The binder covers a patch formed by two helices and the adjoining loop residues of a bacterial dinitrogenase iron-molybdenum cofactor biosynthesis domain-containing protein. Alanine, glycine and serine make up much of this surface, with longer polar and charged side chains among them. The binder is a helical minibinder of 73 residues.

Target sequence: MKIAITAQGQTPQSTVDPRFGRAAWLLIHDDCDNSWESIDNIAGRDTAHGAGIQAAQKVADHGVEALITGAIGPKAFTSLTAGRIRIYHGATGTAQEALAAFKAGKLKEASEQDATGGV

Starting binder sequence: SAEREMRRLLRAIIELERDAAAGADEKELRARFTRIVVRAEGYFSGEYARRPLIIELREHVERRSRELRRRSQ

At the outset, the binder's second helix supplies most of the interface. Its Thr34, Val37, Val38 and Glu41 lie against a target surface that includes Ala60, Ser79, Ala82 and Gly83, while its Arg35 and Arg39 reach target Asp61. From the third helix, binder Leu68 rests against target Arg84. All structures and outcomes here are computed, and none has been confirmed by experiment.

## Variant 1: R35K

Once R35K is introduced, the binder is predicted to hold the target far more loosely. Binder Arg35, on the second helix, lies against target Asp61, but with lysine there the complex cannot be modelled reliably. Since the positive charge is preserved, the reach or flat shape of the guanidinium group may be what matters. The starting sequence remains the working design.

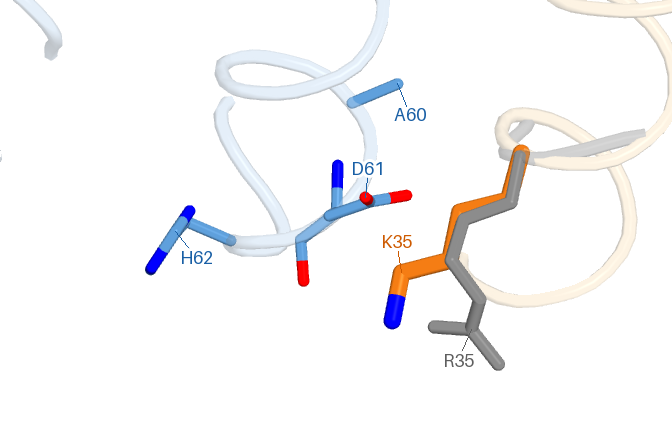
R35K laid onto the earlier design's pose, with the old side chain in gray, the new one in orange and target Ala60, Asp61 and His62 in blue. Here and below, any dashes link polar atoms that lie close in one sampled model; the discussion ignores those that don't recur across predictions.

## Variant 2: T34Y

Should the binder carry T34Y, its predicted affinity falls sharply. Binder Thr34 nestles among target Ala60, Gly83 and Ile85 and hydrogen bonds to the backbone of Gly83. The tyrosine variant has no trustworthy placement on the target, so its contacts cannot be read. Most likely the ring is too large for the space, and threonine stays.

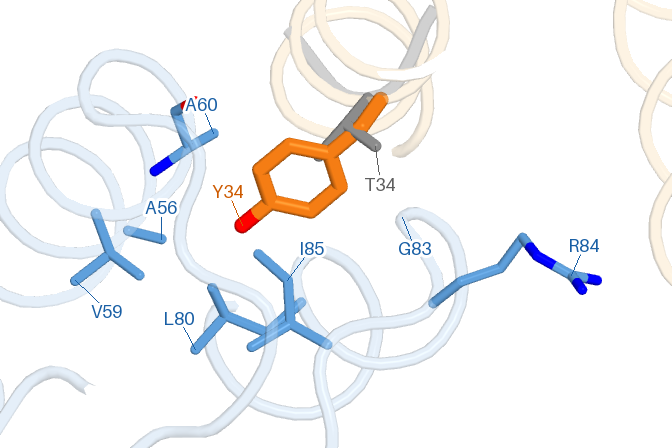
T34Y laid onto the earlier design's pose, among target residues including Ala60, Gly83 and Ile85.

## Variant 3: V37A

The computed outcome of V37A is a large improvement in binding. Binder Val37 sits against target Ala82 and Gly83, which alanine only grazes. Elsewhere, however, binder Phe33 comes to rest on target Gly83 and Arg84, and binder Arg30 gains a hydrogen bond to the backbone of Arg84. The branched valine may have been propping the helix away from the surface. V37A enters the working design.

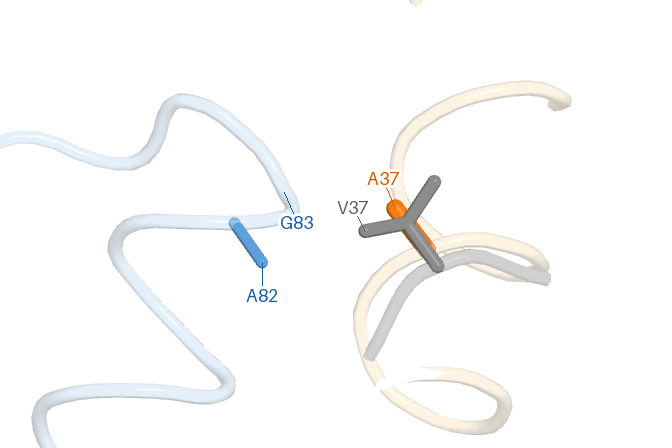
V37A opposite target Ala82 and Gly83.

## Variant 4: S65N

The S65N variant is expected to bind on par with the working design. Binder Ser65, on the third helix, only brushes target Arg84, whereas asparagine reaches far enough to hydrogen bond with it. Meanwhile binder Phe33 loses its contact with target Gly83. The changes may cancel, or the new bond may be worth little in competition with water. Serine is kept.

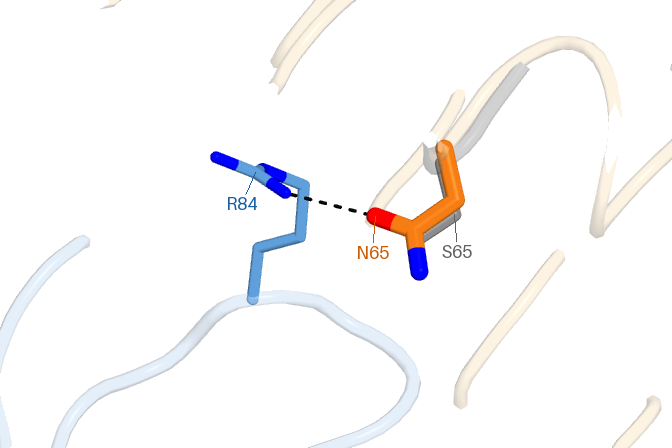
S65N beside target Arg84.

## Variant 5: T34I/R69W

With T34I/R69W in place, the modelled binder grips the target much more weakly. Binder Ile34 keeps threonine's target neighbours but cannot hydrogen bond to the Gly83 backbone. Binder Trp69 lies against target Arg84, replacing an arginine that put like charges close together.

Binder Ser65 gains a hydrogen bond to Arg84, but binder Arg30 loses its backbone bond to that residue along with its proximity to the like charge, and binder Phe33 leaves target Gly83. Crowding by isoleucine would fit the tyrosine result, although the two replacements cannot be separated. Neither is retained.

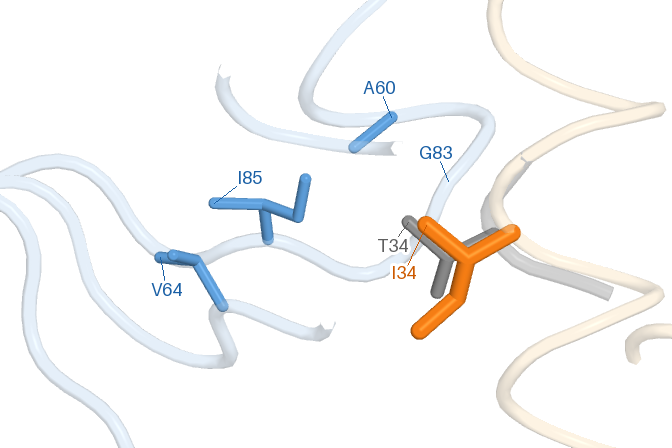
The T34I replacement with target Ala60, Val64, Gly83 and Ile85.

## Variant 6: R30E/E41D

If the binder carries R30E/E41D, its affinity is predicted to fall. Binder Arg30 has a salt bridge with target Glu65 and a hydrogen bond to the backbone of target Arg84, and glutamate trades these for a salt bridge with Arg84. Binder Asp41 still touches target Thr78, Ser79 and Ala82 and adds hydrogen bonds to Thr78 and Ser79, while binder Phe33 loses target Gly83. The new polar contacts may not repay those losses, or the cost of stripping water from a carboxylate. The pair is set aside.

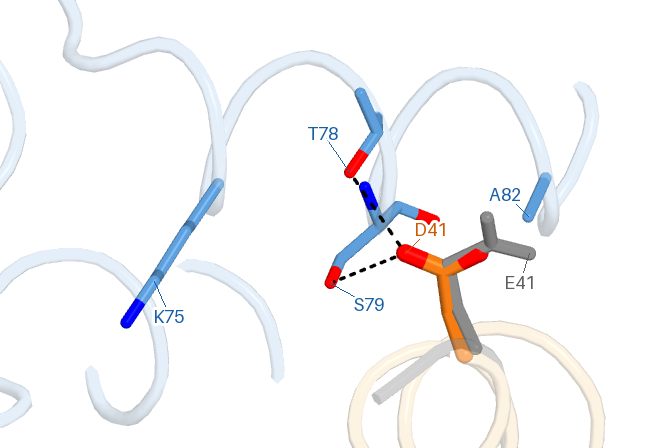
The E41D replacement near target Lys75, Thr78, Ser79 and Ala82.

## Variant 7: R35N/R69D

For engagement of the target, the predicted result of R35N/R69D is a loss. Binder Asn35 hydrogen bonds to target Asp61, where arginine lay against it, and binder Asp69 turns a repulsion from target Arg84 into a salt bridge. Binder Ser65 also bonds to Arg84, while binder Phe33 parts from target Gly83. These contacts look mostly favorable and do not readily explain the result, though removing Arg35 is a reasonable suspect given R35K. The working design is unchanged.

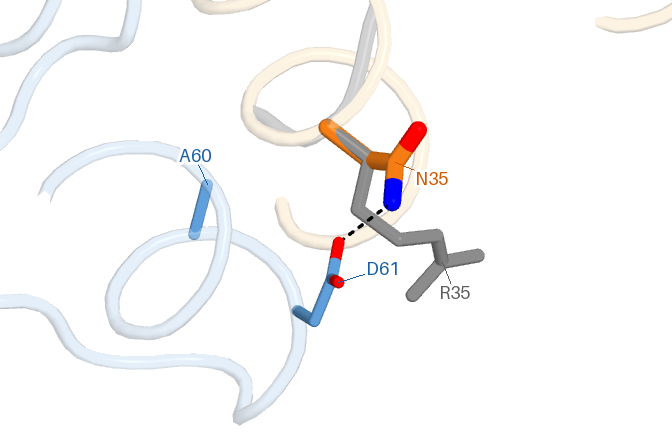
The R35N replacement next to target Ala60 and Asp61.

## Variant 8: R35V

The R35V variant is expected to show far weaker binding than the working design. Binder Arg35 again gives way to a side chain with which no dependable complex emerges. Valine is short, uncharged and a modest helix former, so it presumably cannot reproduce arginine's contact with target Asp61. Arginine stays.

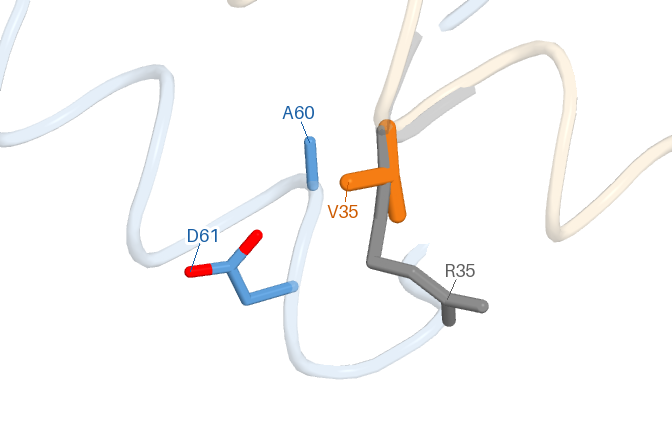
R35V with target Ala60 and Asp61.

## Variant 9: F33W

Once F33W is made, the binder is predicted to bind more loosely. Binder Phe33 covers target Gly83 and Arg84, and tryptophan keeps those contacts while extending to target Ala82. The wider footprint does not account for a loss, although the bulkier ring might hinder close seating of the helix. Phenylalanine is kept.

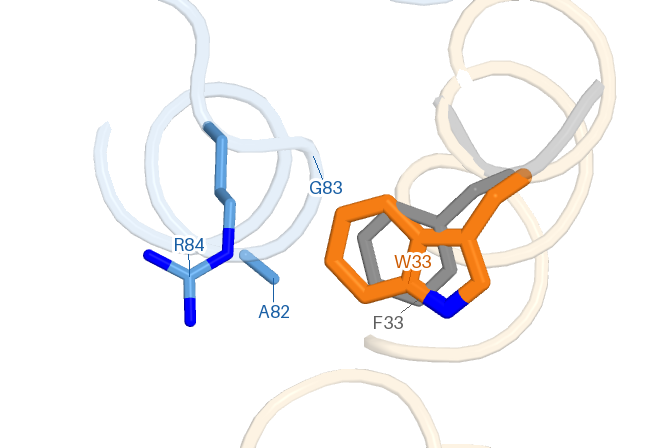
F33W against target Ala82, Gly83 and Arg84.

## Variant 10: R51M

Should the binder carry R51M, its computed affinity holds about steady. Position 51 lies in a binder loop, where neither arginine nor methionine makes a lasting contact with the target. Its charge therefore seems to matter little to the interface, and the replacement is not carried forward.

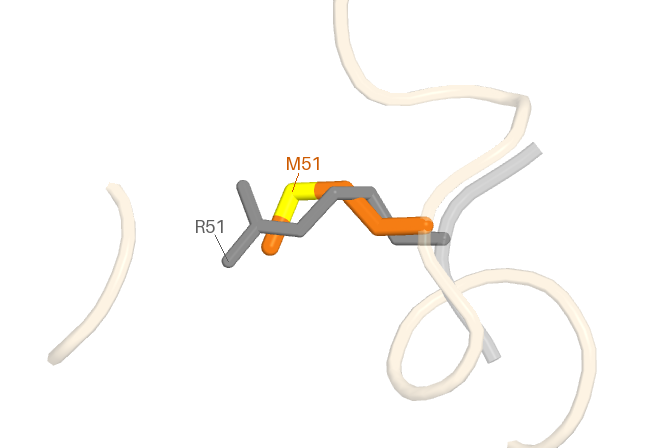
R51M, with no target residue near enough to be drawn.

## Variant 11: G42P

The modelled effect of G42P is an improvement in binding. Binder Gly42, in the second helix, has no persistent contact with the target, whereas the proline ring meets target Ile53. Proline usually disturbs a helix, but here it appears to be accommodated, offering a compact nonpolar surface to a hydrophobic partner. It may also restrain a backbone that glycine leaves flexible. G42P joins V37A in the working design.

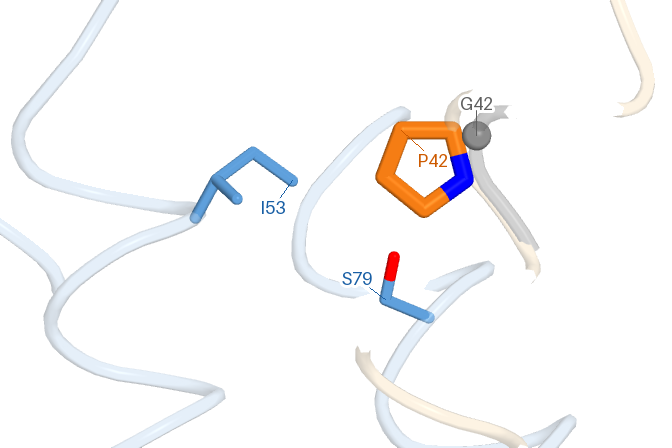
G42P near target Ile53 and Ser79.

## Variant 12: P42L

The P42L variant is predicted to bind more weakly than the working design. Binder Leu42 preserves proline's contact with target Ile53 and also reaches target His49. Hydrophobic contact alone thus seems insufficient, and proline's compactness or its effect on the backbone probably contributes. Proline remains.

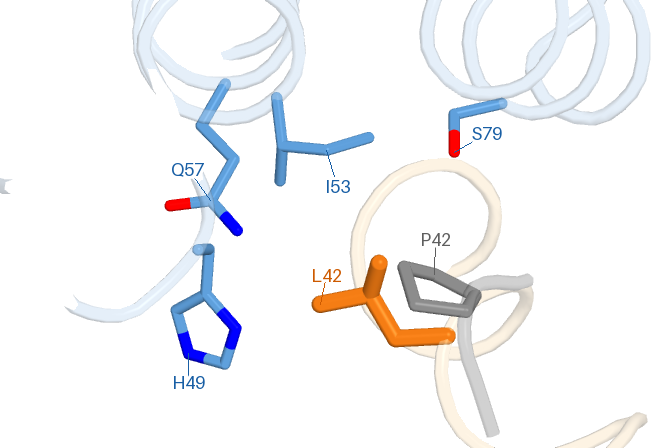
P42L among target His49, Ile53, Gln57 and Ser79.

## Variant 13: T34A

With T34A, the binder is expected to bind much as before. Binder Ala34 still touches target Gly83, but gives up threonine's hydrogen bond to that backbone and its contacts with target Ala60 and Ile85. Those interactions appear dispensable. Set beside the tyrosine and isoleucine variants, this suggests that staying small matters more here than having a hydroxyl. The working design is left as it is.

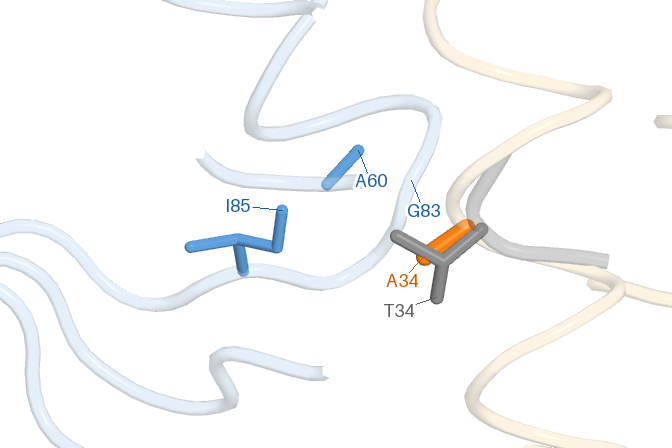
T34A with target Ala60, Gly83 and Ile85.

## Variant 14: R39K

If the binder takes on R39K, its predicted affinity drops. Binder Arg39 lies along target Gln57 and forms a salt bridge with target Asp61, and lysine does the same, so the contacts leave the difference unexplained. Arginine's planar group may simply pair better with a carboxylate than lysine's amine does. Arg39 is retained.

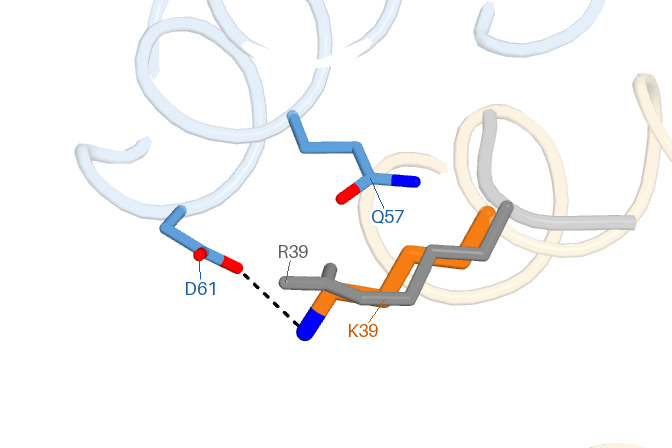
R39K facing target Gln57 and Asp61.

## Variant 15: T34A/E41A

The predicted outcome of T34A/E41A is better engagement of the target. Binder Ala34 again keeps only target Gly83, and binder Ala41 keeps target Ser79 while giving up glutamate's contacts with Thr78 and Ala82. In return, binder Ala37 settles onto target Ala82, the backbone of binder Val38 hydrogen bonds to target Ser79, and binder Arg69 leans on target Arg84.

Because T34A alone makes little difference in the same background, the gain probably comes from E41A, either by itself or in concert with Ala34. Removing a long, charged side chain may let the helix lie closer. Both replacements enter the working design.

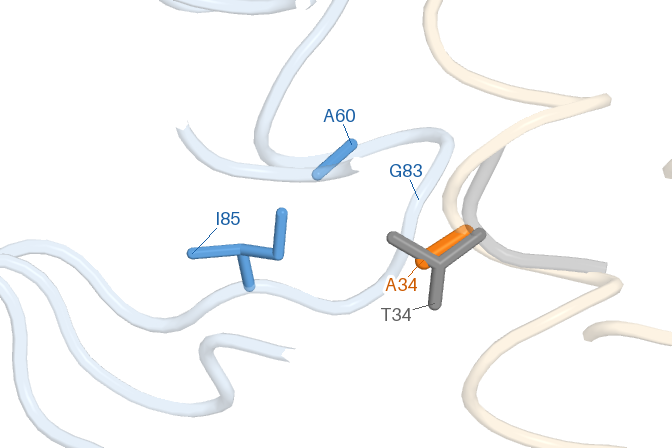
The T34A replacement of this pair beside target Ala60, Gly83 and Ile85.

## Variant 16: R39T

The R39T variant is expected to show weaker binding than the working design. Binder Thr39 hydrogen bonds to target Gln57, but has neither the length nor the charge for arginine's salt bridge with target Asp61. Binder Arg69 also slips off target Arg84. Together with R39K, this points to a preference for arginine's geometry as well as its charge, and arginine stays.

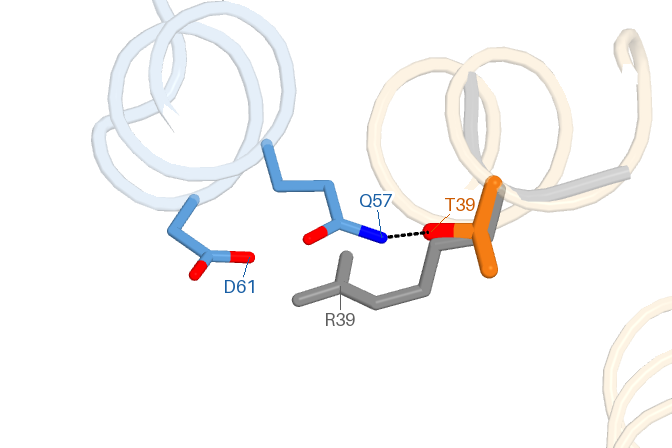
R39T with target Gln57 and Asp61.

## Variant 17: R35K/R39Q

Once R35K/R39Q is introduced, the modelled binder holds the target more loosely. Binder Lys35 still lies against target Asp61 and binder Gln39 against target Gln57, but the salt bridge from position 39 to Asp61 is gone. Unlike in the starting design, Lys35 is now compatible with a defined complex, perhaps because the rest of the interface fits better. Either replacement could contribute to the loss, and neither is kept.

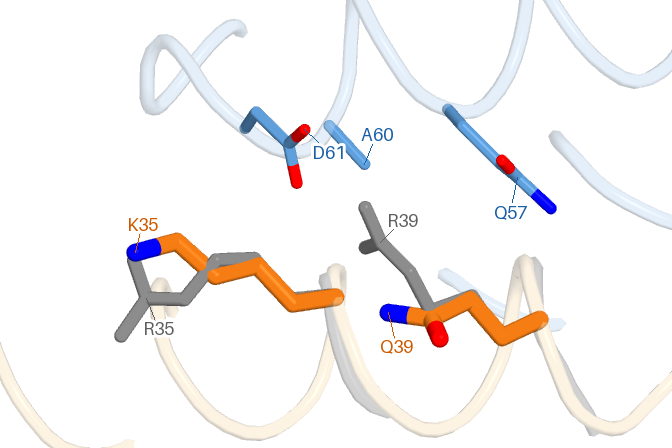
R35K/R39Q near target Gln57, Ala60 and Asp61.

## Variant 18: R35M/S72E

Should the binder carry R35M/S72E, its affinity is predicted to stay about level. Binder Met35 maintains arginine's contact with target Asp61. On the third helix, binder Ser72 scarcely reaches target Arg84, whereas glutamate forms salt bridges with target Arg84 and Arg86. Methionine may be an adequate substitute in this background, or the new salt bridges may mask a cost. The pair is not adopted.

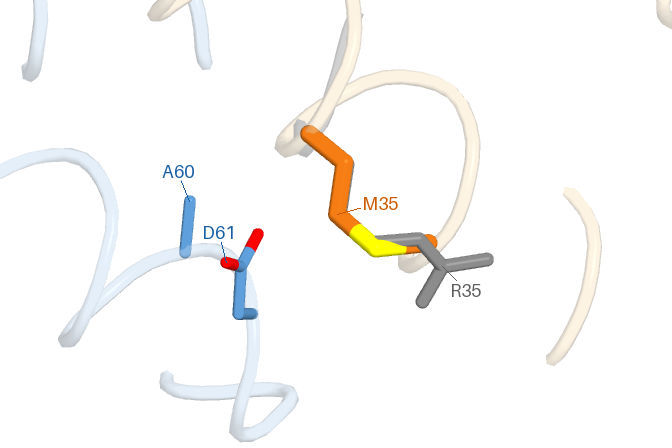
The R35M replacement beside target Ala60 and Asp61.

## The resulting design

The best design overall is variant 15, which carries T34A/V37A/E41A/G42P relative to the start. Its interface is modelled with confidence, and it is predicted to bind far better than the starting design.

Final binder sequence: SAEREMRRLLRAIIELERDAAAGADEKELRARFARIAVRAAPYFSGEYARRPLIIELREHVERRSRELRRRSQ

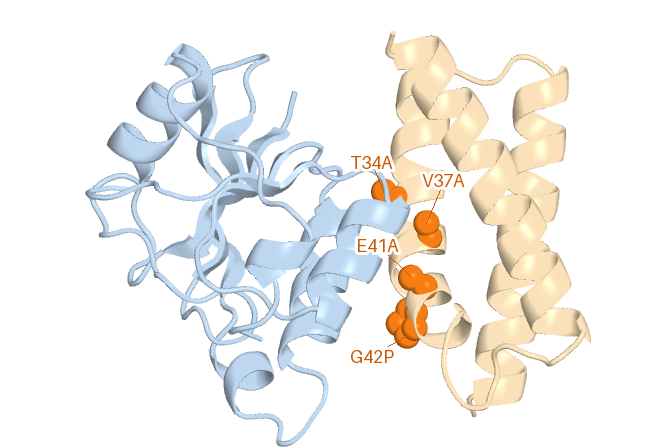
The whole final complex, with the target in pale blue, the binder in pale orange and the side chains that differ from the start as orange spheres.

The predictions favor a helix that presents small side chains to target Ser79, Ala82 and Gly83: alanine at binder positions 37 and 41, and a residue no larger than threonine at 34. Around these, they prefer phenylalanine to tryptophan at binder position 33, over target Gly83 and Arg84, and proline to glycine or leucine at 42, against target Ile53. Binder Val38 spans both target helices and binder Leu68 meets target Arg84, although neither is varied here.

Opposite target Gln57 and Asp61, the predictions favor arginine at binder positions 35 and 39. Lysine substitutes for neither, and methionine at 35 is seen to be tolerated only in a variant that also carries S72E. Binder Arg30, beside target Glu65, is reasonable to keep, though it is never replaced alone. No variant that adds a side-chain hydrogen bond or salt bridge to target Arg84 improves predicted binding, so an extra polar contact is a poor guide by itself. Above all, the predictions argue against bulk at binder positions 34 and 37, and against shortening the arginines that face target Asp61.